# A nanobody interface with the molybdopterin synthase sulfur carrier subunit

The target, a bacterial molybdopterin synthase sulfur carrier subunit, had the sequence: MKVQLRYFASIREALGTGSEALDTQARTLAELRAELVARGGAYAEALAPGNSVRVALNQTMSDETAVLSEGAEVGFFPPVTGG

The starting nanobody (VHH) had the sequence: QVQLQESGGGLVQPGGSLRLSCAASGFTGIDLIMSWVRQAPGEGREWVSSIVEISGTTYYADSVKGRFTIARDNVKNTLYLLMDSLKSDDTAVYYCAKLDLDPPRATLTMYWGQGTQVTVSS

Predicted complex (target, then binder):
């Protein structure tokens, strides 16, 4: 399954990129986020479950149980800190 | 209840080899990834290697590629790190980490072992 990943704000800065196309066997947001964490380094540091990362699926804020579909767009956002 | 138990660390000469083991027990969630992370004296933690449960895909830090191999025995629920061509820079405490999805509607949780010491002396 192919998905389009978007990384925003401090996550983009930590990873050095704002987007990525990924061919994945993940079926849910949980499995997808885990696959990214498995890369280690900046990915693990930015996306590990101890961080209050917000995730959007096809522009809708979603939880870890959301099911992926072919061509899905998944966005990763840091926690909102206000202004 | 849940436990990650590392073993296999020790003192070894440069160029030597070790095999680390991490036995996982008591986990009832869905396994997502297992990882090795190391911490040298006075340093922050450094990710070493990971394996993705669903695909078997492995990842390695550039500093260990070609020298270290991660493997998992799903029957024994045990993670391994085979370390070859060891260098003094590999001296560290090596931790096993496990990322689980806890029961339905549960969140992602990262579990850590106690660590095993690896010392490569010149």
């Amino acid at each position: 399954m192919k998905v389009q990943l978007r990384y925003f704000a401090s996550i983009r800065e930590a990873l050095g990129t704002g987007s990525e196309a990924l061919d994945t066997q993940a079926r849910t947001l949980a499995e997808l986020r885990a696959e990214l964490v498995a890369r280690g380094g900046a990915y693990a540091e930015a996306l590990a479950p101890g961080n209050s990362v917000r995730v959007a699926l096809n522009q809708t804020m979603s939880d870890e149980t959301a099911v992926l579909s072919e061509g899905a767009e998944v966005g990763f956002f840091p926690p909102v800190t206000g202004g | 209840q849940v436990q990650l138990q590392e073993s296999g660390g020790g003192l070894v000469q440069p160029g030597g080899s070790l095999r680390l083991s991490c036995a996982a027990s008591g986990f009832t969630g869905i396994d997502l990834i297992m990882s090795w992370v190391r911490q040298a004296p006075g340093e922050g933690r450094e990710w070493v290697s990971s394996i993705v449960e669903i695909s078997g895909t492995t990842y390695y830090a550039d500093s260990v590629k070609g020298r270290f191999t991660i493997a998992r025995d799903n029957v024994k629920n045990t993670l391994y790190l085979l370390m070859d061509s060891l260098k003094s820079d590999d001296t560290a405490v090596y931790y096993c980490a496990k990322l689980d999805l806890d029961p339905p509607r549960a969140t992602l949780t990262m579990y850590w072992g106690q660590g095993t010491q690896v010392t490569v002396s010149s």

The site centred on a helical stretch of the target, A30 to R39, whose alanines offered a low, nonpolar surface. Binder L32 and I33 (CDR1) met this helix around A34, while S50 and Y59 (CDR2) lay against target A38, and framework W47 against target R39 and G40. Binder L99, L101, L108 and M110 (CDR3) spanned the helix and the target loop residues P49 and E64. Numbering is sequential along each chain and follows no antibody scheme.

All structures and outcomes were computed, and none was confirmed by experiment. Each trial mutated the working design, meaning the best design up to that point.

## The leucines of CDR1 and CDR3

Compared with the starting design, the binder carrying L32->Q/L101->Y showed a large loss of predicted affinity. Binder L32 had rested on target E31 and A34, and L101 on target A30, but the variant could not be placed reliably. Polar groups may have suited these alanines poorly, although the two mutations were not separated.

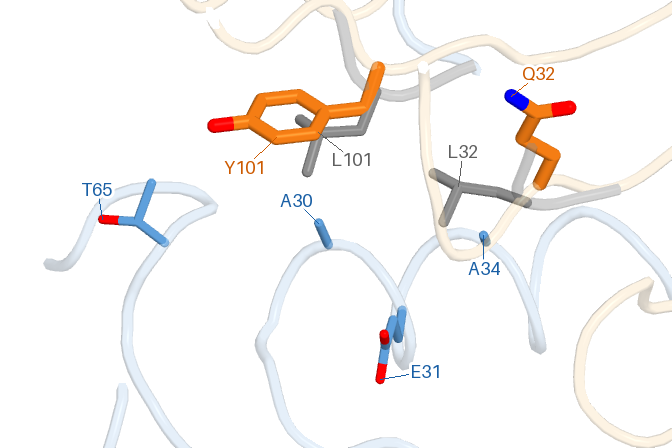
L32->Q/L101->Y is laid onto the earlier pose, with old side chains gray, new ones orange, and target A30, E31, A34 and T65 blue. Here and below, any dashes link polar atoms that lie close in one sampled model; the text follows the consensus of the predictions, so the two can differ.

Following L99->H/L108->E, modelled binding was greatly reduced. Binder L99 had touched target A34 and P49, and L108 had lain among target A30, R33, P49 and E64. No dependable pose emerged, perhaps because partly burying a polar or charged group costs hydration that this surface could not repay.

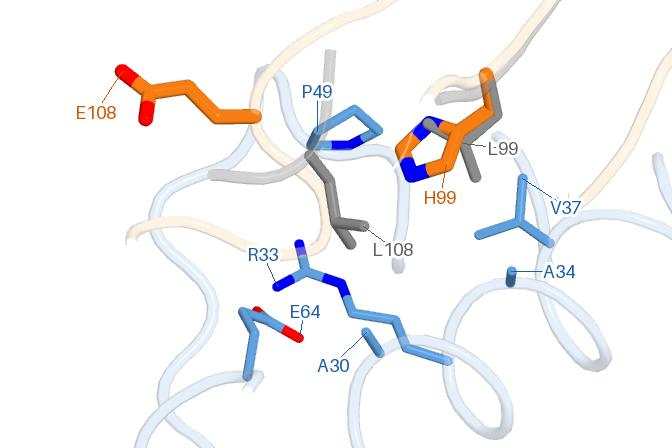
L99->H/L108->E is laid onto the earlier pose beside target A30, R33, A34, V37, P49 and E64.

## CDR2 along the helix

The Y59->W variant was predicted to bind less avidly than the working design. The tyrosine had lain against target A38 and R39. The bulkier indole may have fitted poorly there, though its position was uncertain.

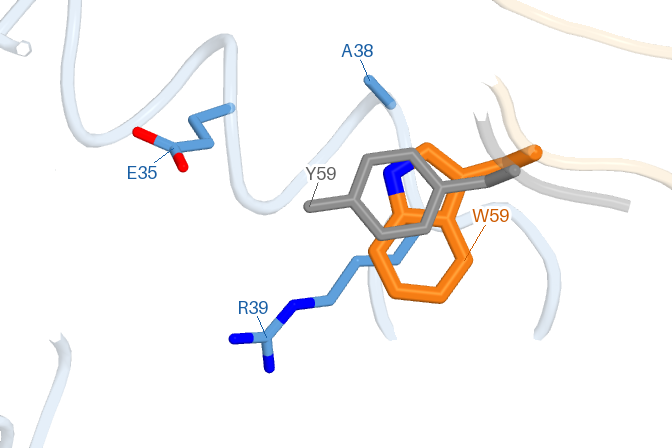
Y59->W is shown with target E35, A38 and R39.

In this binder, I54->P sharply reduced predicted binding. The isoleucine had only grazed target Q25, R27 and E31, so its contacts hardly explained the failure to obtain a reliable pose. Proline restricts the backbone and may have distorted CDR2.

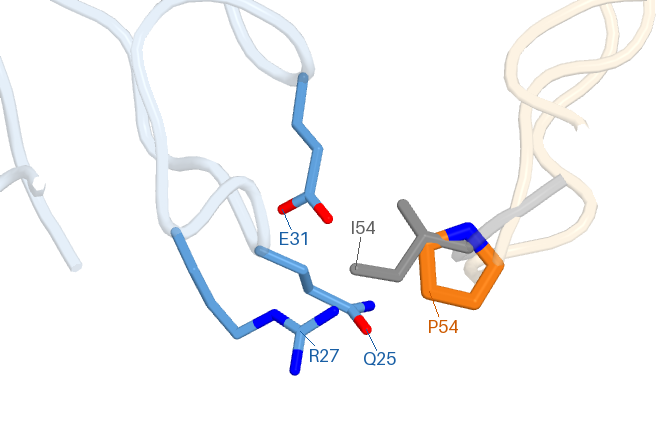
I54->P is laid onto the earlier pose near target Q25, R27 and E31.

## The surface around target A30

Relative to the working design, the binder carrying L101->H lost predicted affinity. Leucine had covered target A30, whereas the histidine variant had no well-defined placement. A polar ring was plausibly a poorer partner for the alanine methyl group.

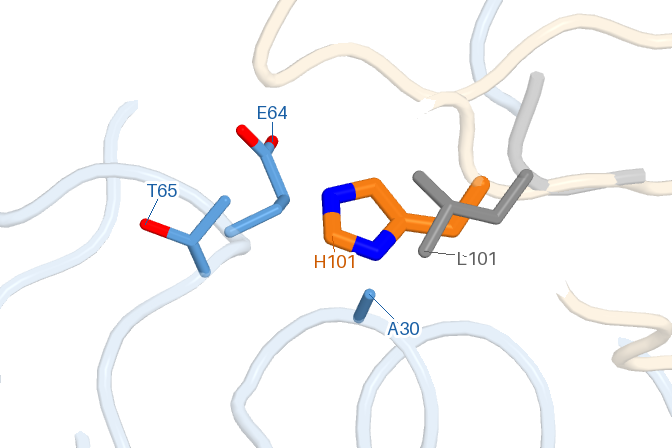
L101->H is shown with target A30, E64 and T65.

After L108->V, computed binding was reduced, and the pose became uncertain. Valine remains nonpolar but is shorter and branches nearer the backbone, so it may have fallen short of the surface formed by target A30, R33, P49 and E64.

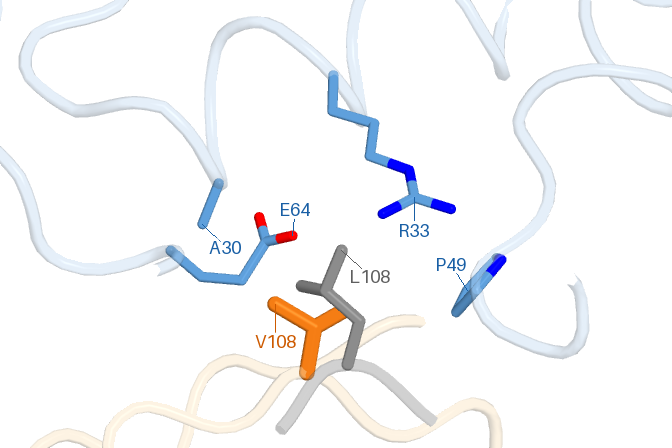
L108->V is shown with target A30, R33, P49 and E64.

The L32->K variant was expected to bind far less avidly than the working design. Lysine might have paired with target E31, yet no credible complex resulted. The leucine's nonpolar contact with target A34 and E31 probably mattered more than a complementary charge.

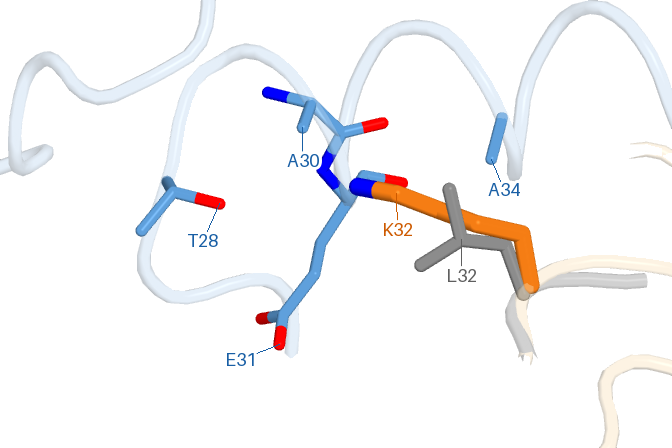
L32->K is laid onto the earlier pose beside target T28, A30, E31 and A34.

In the still unchanged starting binder, L101->F boosted predicted binding. Phenylalanine kept the contact with target A30 and extended to E64 and T65, suggesting that a broad, nonpolar ring could bridge helix and loop. This variant became the working design.

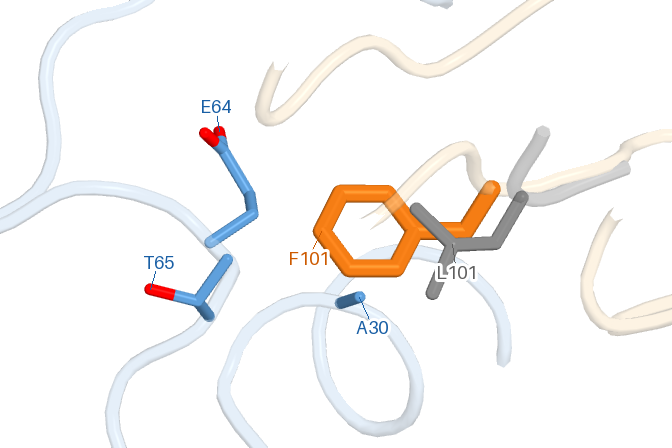
L101->F is shown with target A30, E64 and T65.

Against this new working design, the binder carrying F101->D showed a large loss of predicted affinity and could not be positioned with confidence. Aspartate removed the ring that had covered target A30, E64 and T65, and its charge may have been repelled by E64.

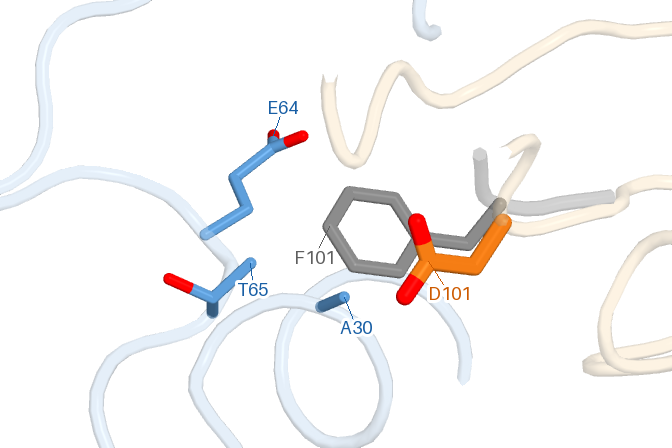
F101->D is shown with target A30, E64 and T65.

## CDR2 and the adjoining framework

Following S50->G/I54->L, modelled binding was greatly enhanced. Binder S50 had packed against target A38 and hydrogen-bonded to its backbone, whereas glycine scarcely reached it. Position 54 shifted its contact from target R27 to Q25. In the framework, R45 gained a salt bridge to target E45, and W47 left target R39 to lie on A44 and hydrogen-bond to E45. Removing the serine side chain may have let the framework settle against the target, but neither mutation was tested alone. Both were carried forward.

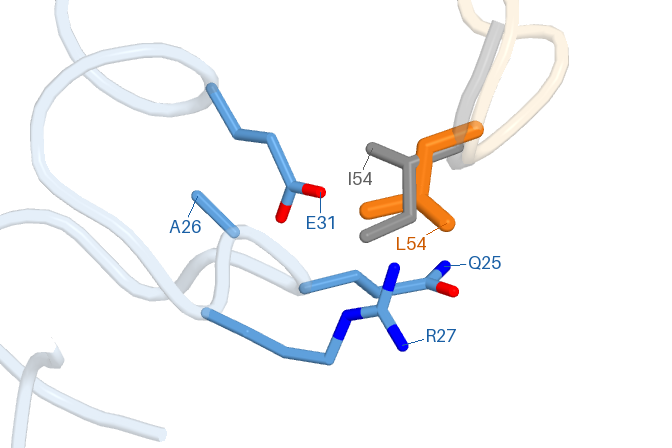
I54->L is shown with target Q25, A26, R27 and E31.

The G50->F/S55->T variant was predicted to bind far less avidly than the working design. Binder G50 and S55 had only brushed target A38 and Q25, respectively, and the variant had no trustworthy pose. A phenyl ring may have crowded the helix, although a contribution from the threonine could not be excluded.

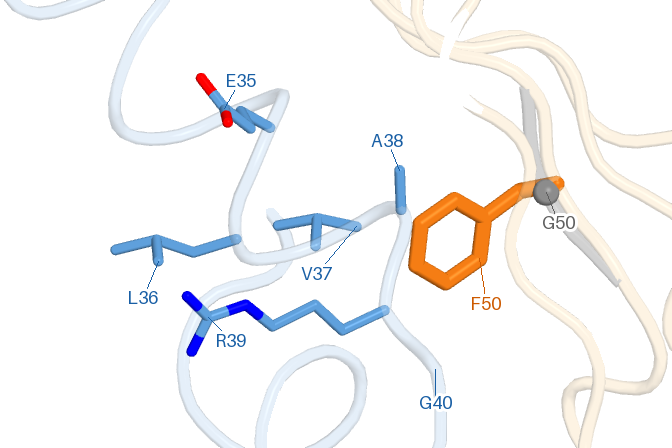
G50->F is laid onto the earlier pose against target E35 through G40.

## The surface around target A34 and P49

In this binder, A106->N/M110->L strongly reduced computed binding. Binder A106 had contacted target D63, and M110 had rested on target P49. Either a larger polar residue at 106 or a branched one at 110 could have disturbed CDR3, and the pose was too uncertain to distinguish them.

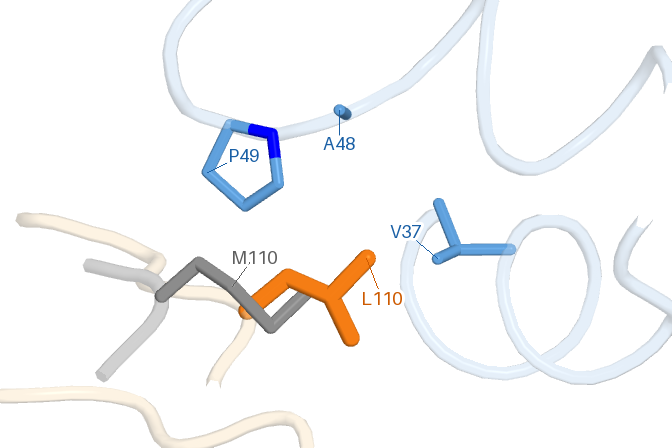
M110->L is shown with target V37, A48 and P49.

Compared with the working design, the binder carrying I33->A gained predicted affinity. Isoleucine had touched target A34, V37 and A38. Alanine retained only A34, but binder L99 now reached target V37. The smaller side chain may have allowed its neighbours to fit the helix better, and it was kept in the working design.

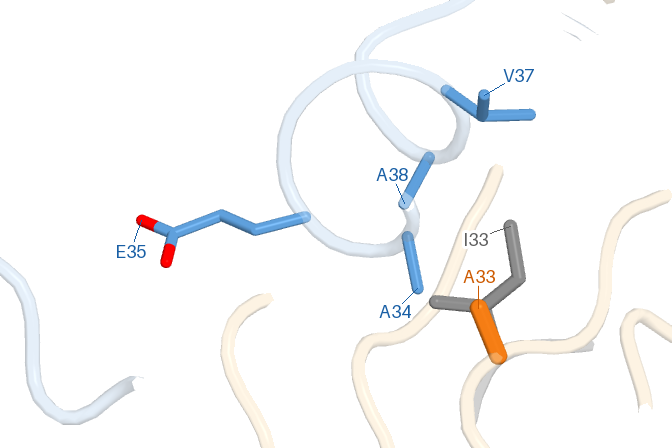
I33->A is shown with target A34, E35, V37 and A38.

Following L99->Y, predicted binding was reduced. Tyrosine preserved the contacts with target V37 and P49 but lost A34, suggesting that the compact leucine fitted better between helix and loop.

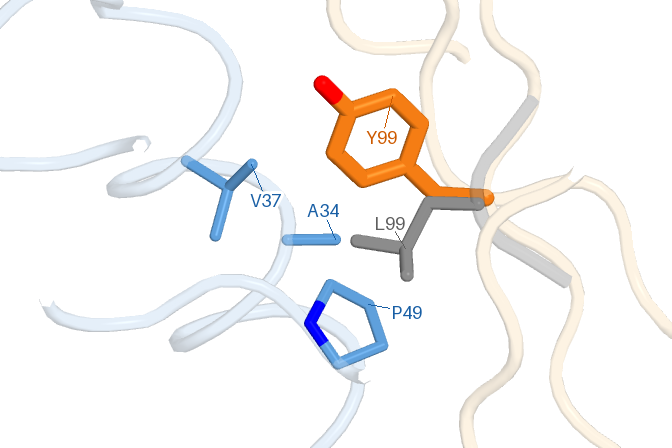
L99->Y is shown with target A34, V37 and P49.

The L108->M variant was expected to bind about as well as the working design. Leucine by then contacted target R33 and P49, and methionine added A30, A34 and E64. The wider contact brought no evident benefit, possibly because ordering a flexible side chain has a cost, and leucine was retained.

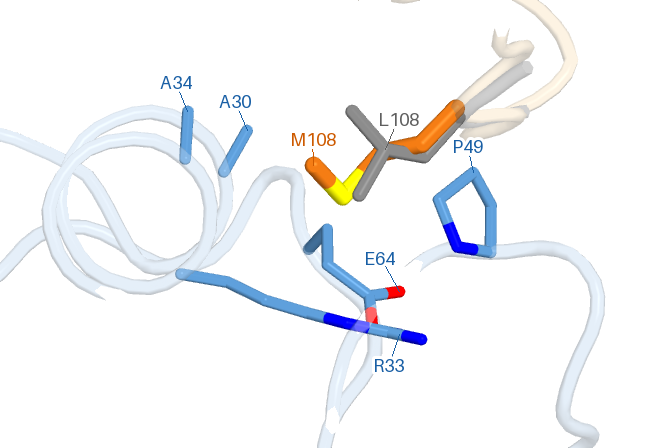
L108->M is shown with target A30, R33, A34, P49 and E64.

## CDR2 and the flanking target loops

In this binder, S55->N left predicted binding essentially unaltered. Asparagine made fuller contact with target Q25 than serine had, and binder L54 gained target E31. These peripheral contacts apparently counted for little, and the mutation was not adopted.

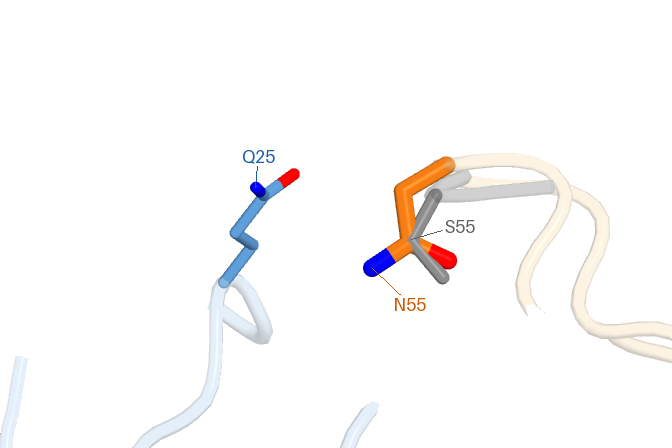
S55->N is shown with target Q25.

Relative to the working design, the binder carrying L54->I/F101->L showed little change in predicted affinity. Position 101 kept target A30 but lost E64 and T65, and binder A106 lost target D63. Meanwhile, position 54 added target R27 to Q25, and binder S55 settled against Q25. Gains in CDR2 may have offset losses in CDR3, or the phenylalanine may have mattered less in this background. The working design kept L54 and F101.

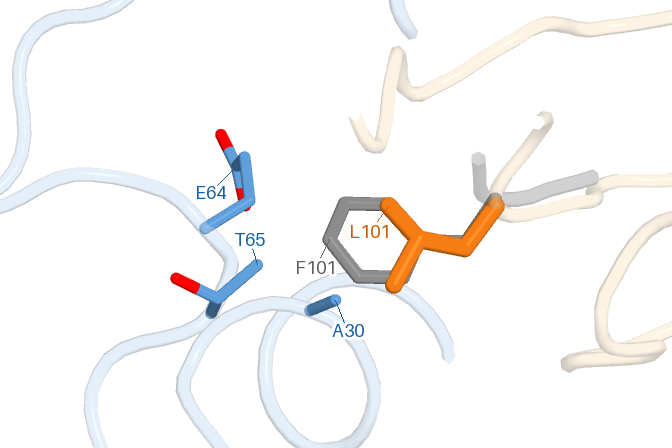
F101->L is shown with target A30, E64 and T65.

After V52->M/A106->Y, modelled binding was greatly reduced. Methionine added target A34 and A38 to the valine's contact with E35, while position 106 moved from target D63 to T65. Binder W47 lost its hydrogen bond to target E45, suggesting that added bulk at one or both positions had shifted the framework.

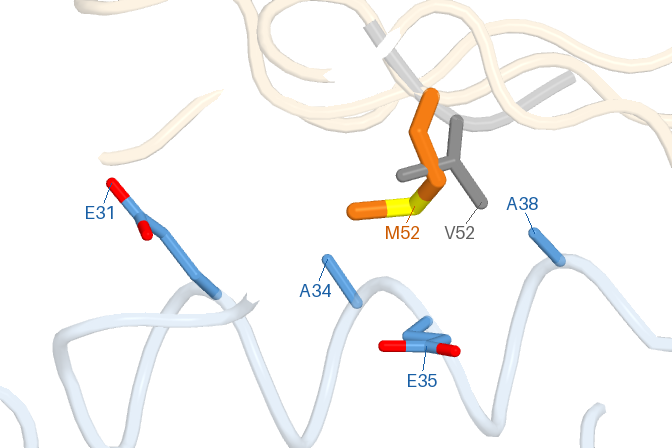
V52->M is shown with target E31, A34, E35 and A38.

The Y59->D variant was predicted to bind far less avidly than the working design and yielded no reliable complex. Tyrosine had covered target A38 and R39. Any attraction between aspartate and that arginine apparently could not replace the packing of the ring.

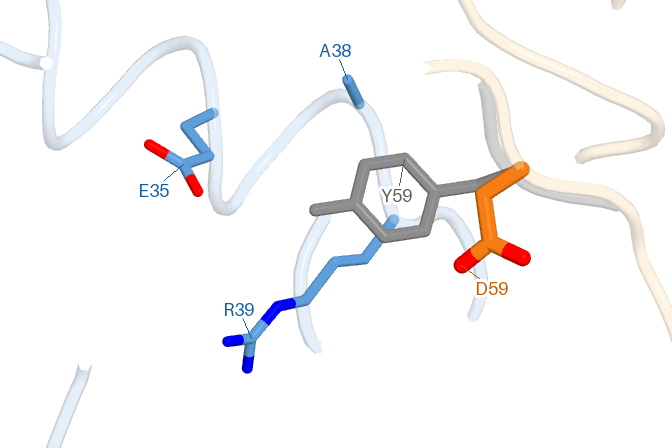
Y59->D is laid onto the earlier pose beside target E35, A38 and R39.

## The interface as a whole

The best design overall carried I33->A/S50->G/I54->L/L101->F. Its interface was modelled with confidence, and it was predicted to bind far better than the starting nanobody.

Its sequence was: QVQLQESGGGLVQPGGSLRLSCAASGFTGIDLAMSWVRQAPGEGREWVSGIVELSGTTYYADSVKGRFTIARDNVKNTLYLLMDSLKSDDTAVYYCAKLDFDPPRATLTMYWGQGTQVTVSS

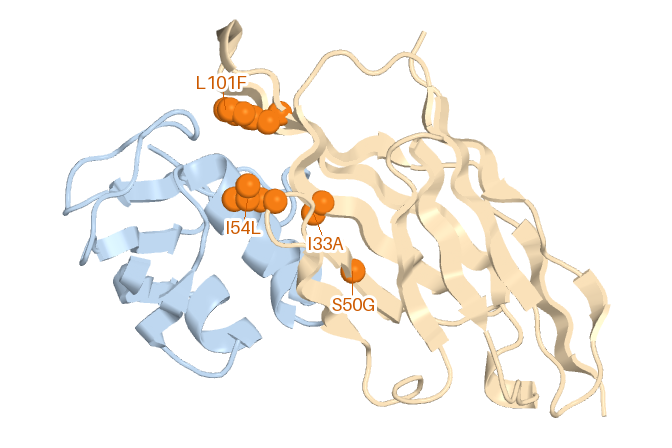
The final complex is shown with the target pale blue, the binder pale orange and the side chains that differ from the start as orange spheres.

The predictions favored nonpolar coverage of the target helix and neighbouring loops. Binder L32 covered target A30, E31 and A34, Y59 covered target A38 and R39, and L99, L108 and M110 surrounded target P49. Position 108 accepted leucine or methionine. Position 101, over target A30, favored phenylalanine, although leucine later served about as well alongside I54.

Between these larger residues, the predictions favored small side chains: alanine at binder position 33 and, with either leucine or isoleucine at 54, glycine at 50. In that arrangement, framework R45 and W47 supplied polar contacts to target E45.

The predictions argued against charge at binder positions 32, 59 and 101, histidine at 101, proline at 54, valine at 108, tryptophan at 59 and tyrosine at 99. Paired mutations also cast doubt on polar residues at 99 or 108 and on added bulk at 50, 52 or 106. Overall, they favored a close nonpolar fit to the helix over simply touching more of the target.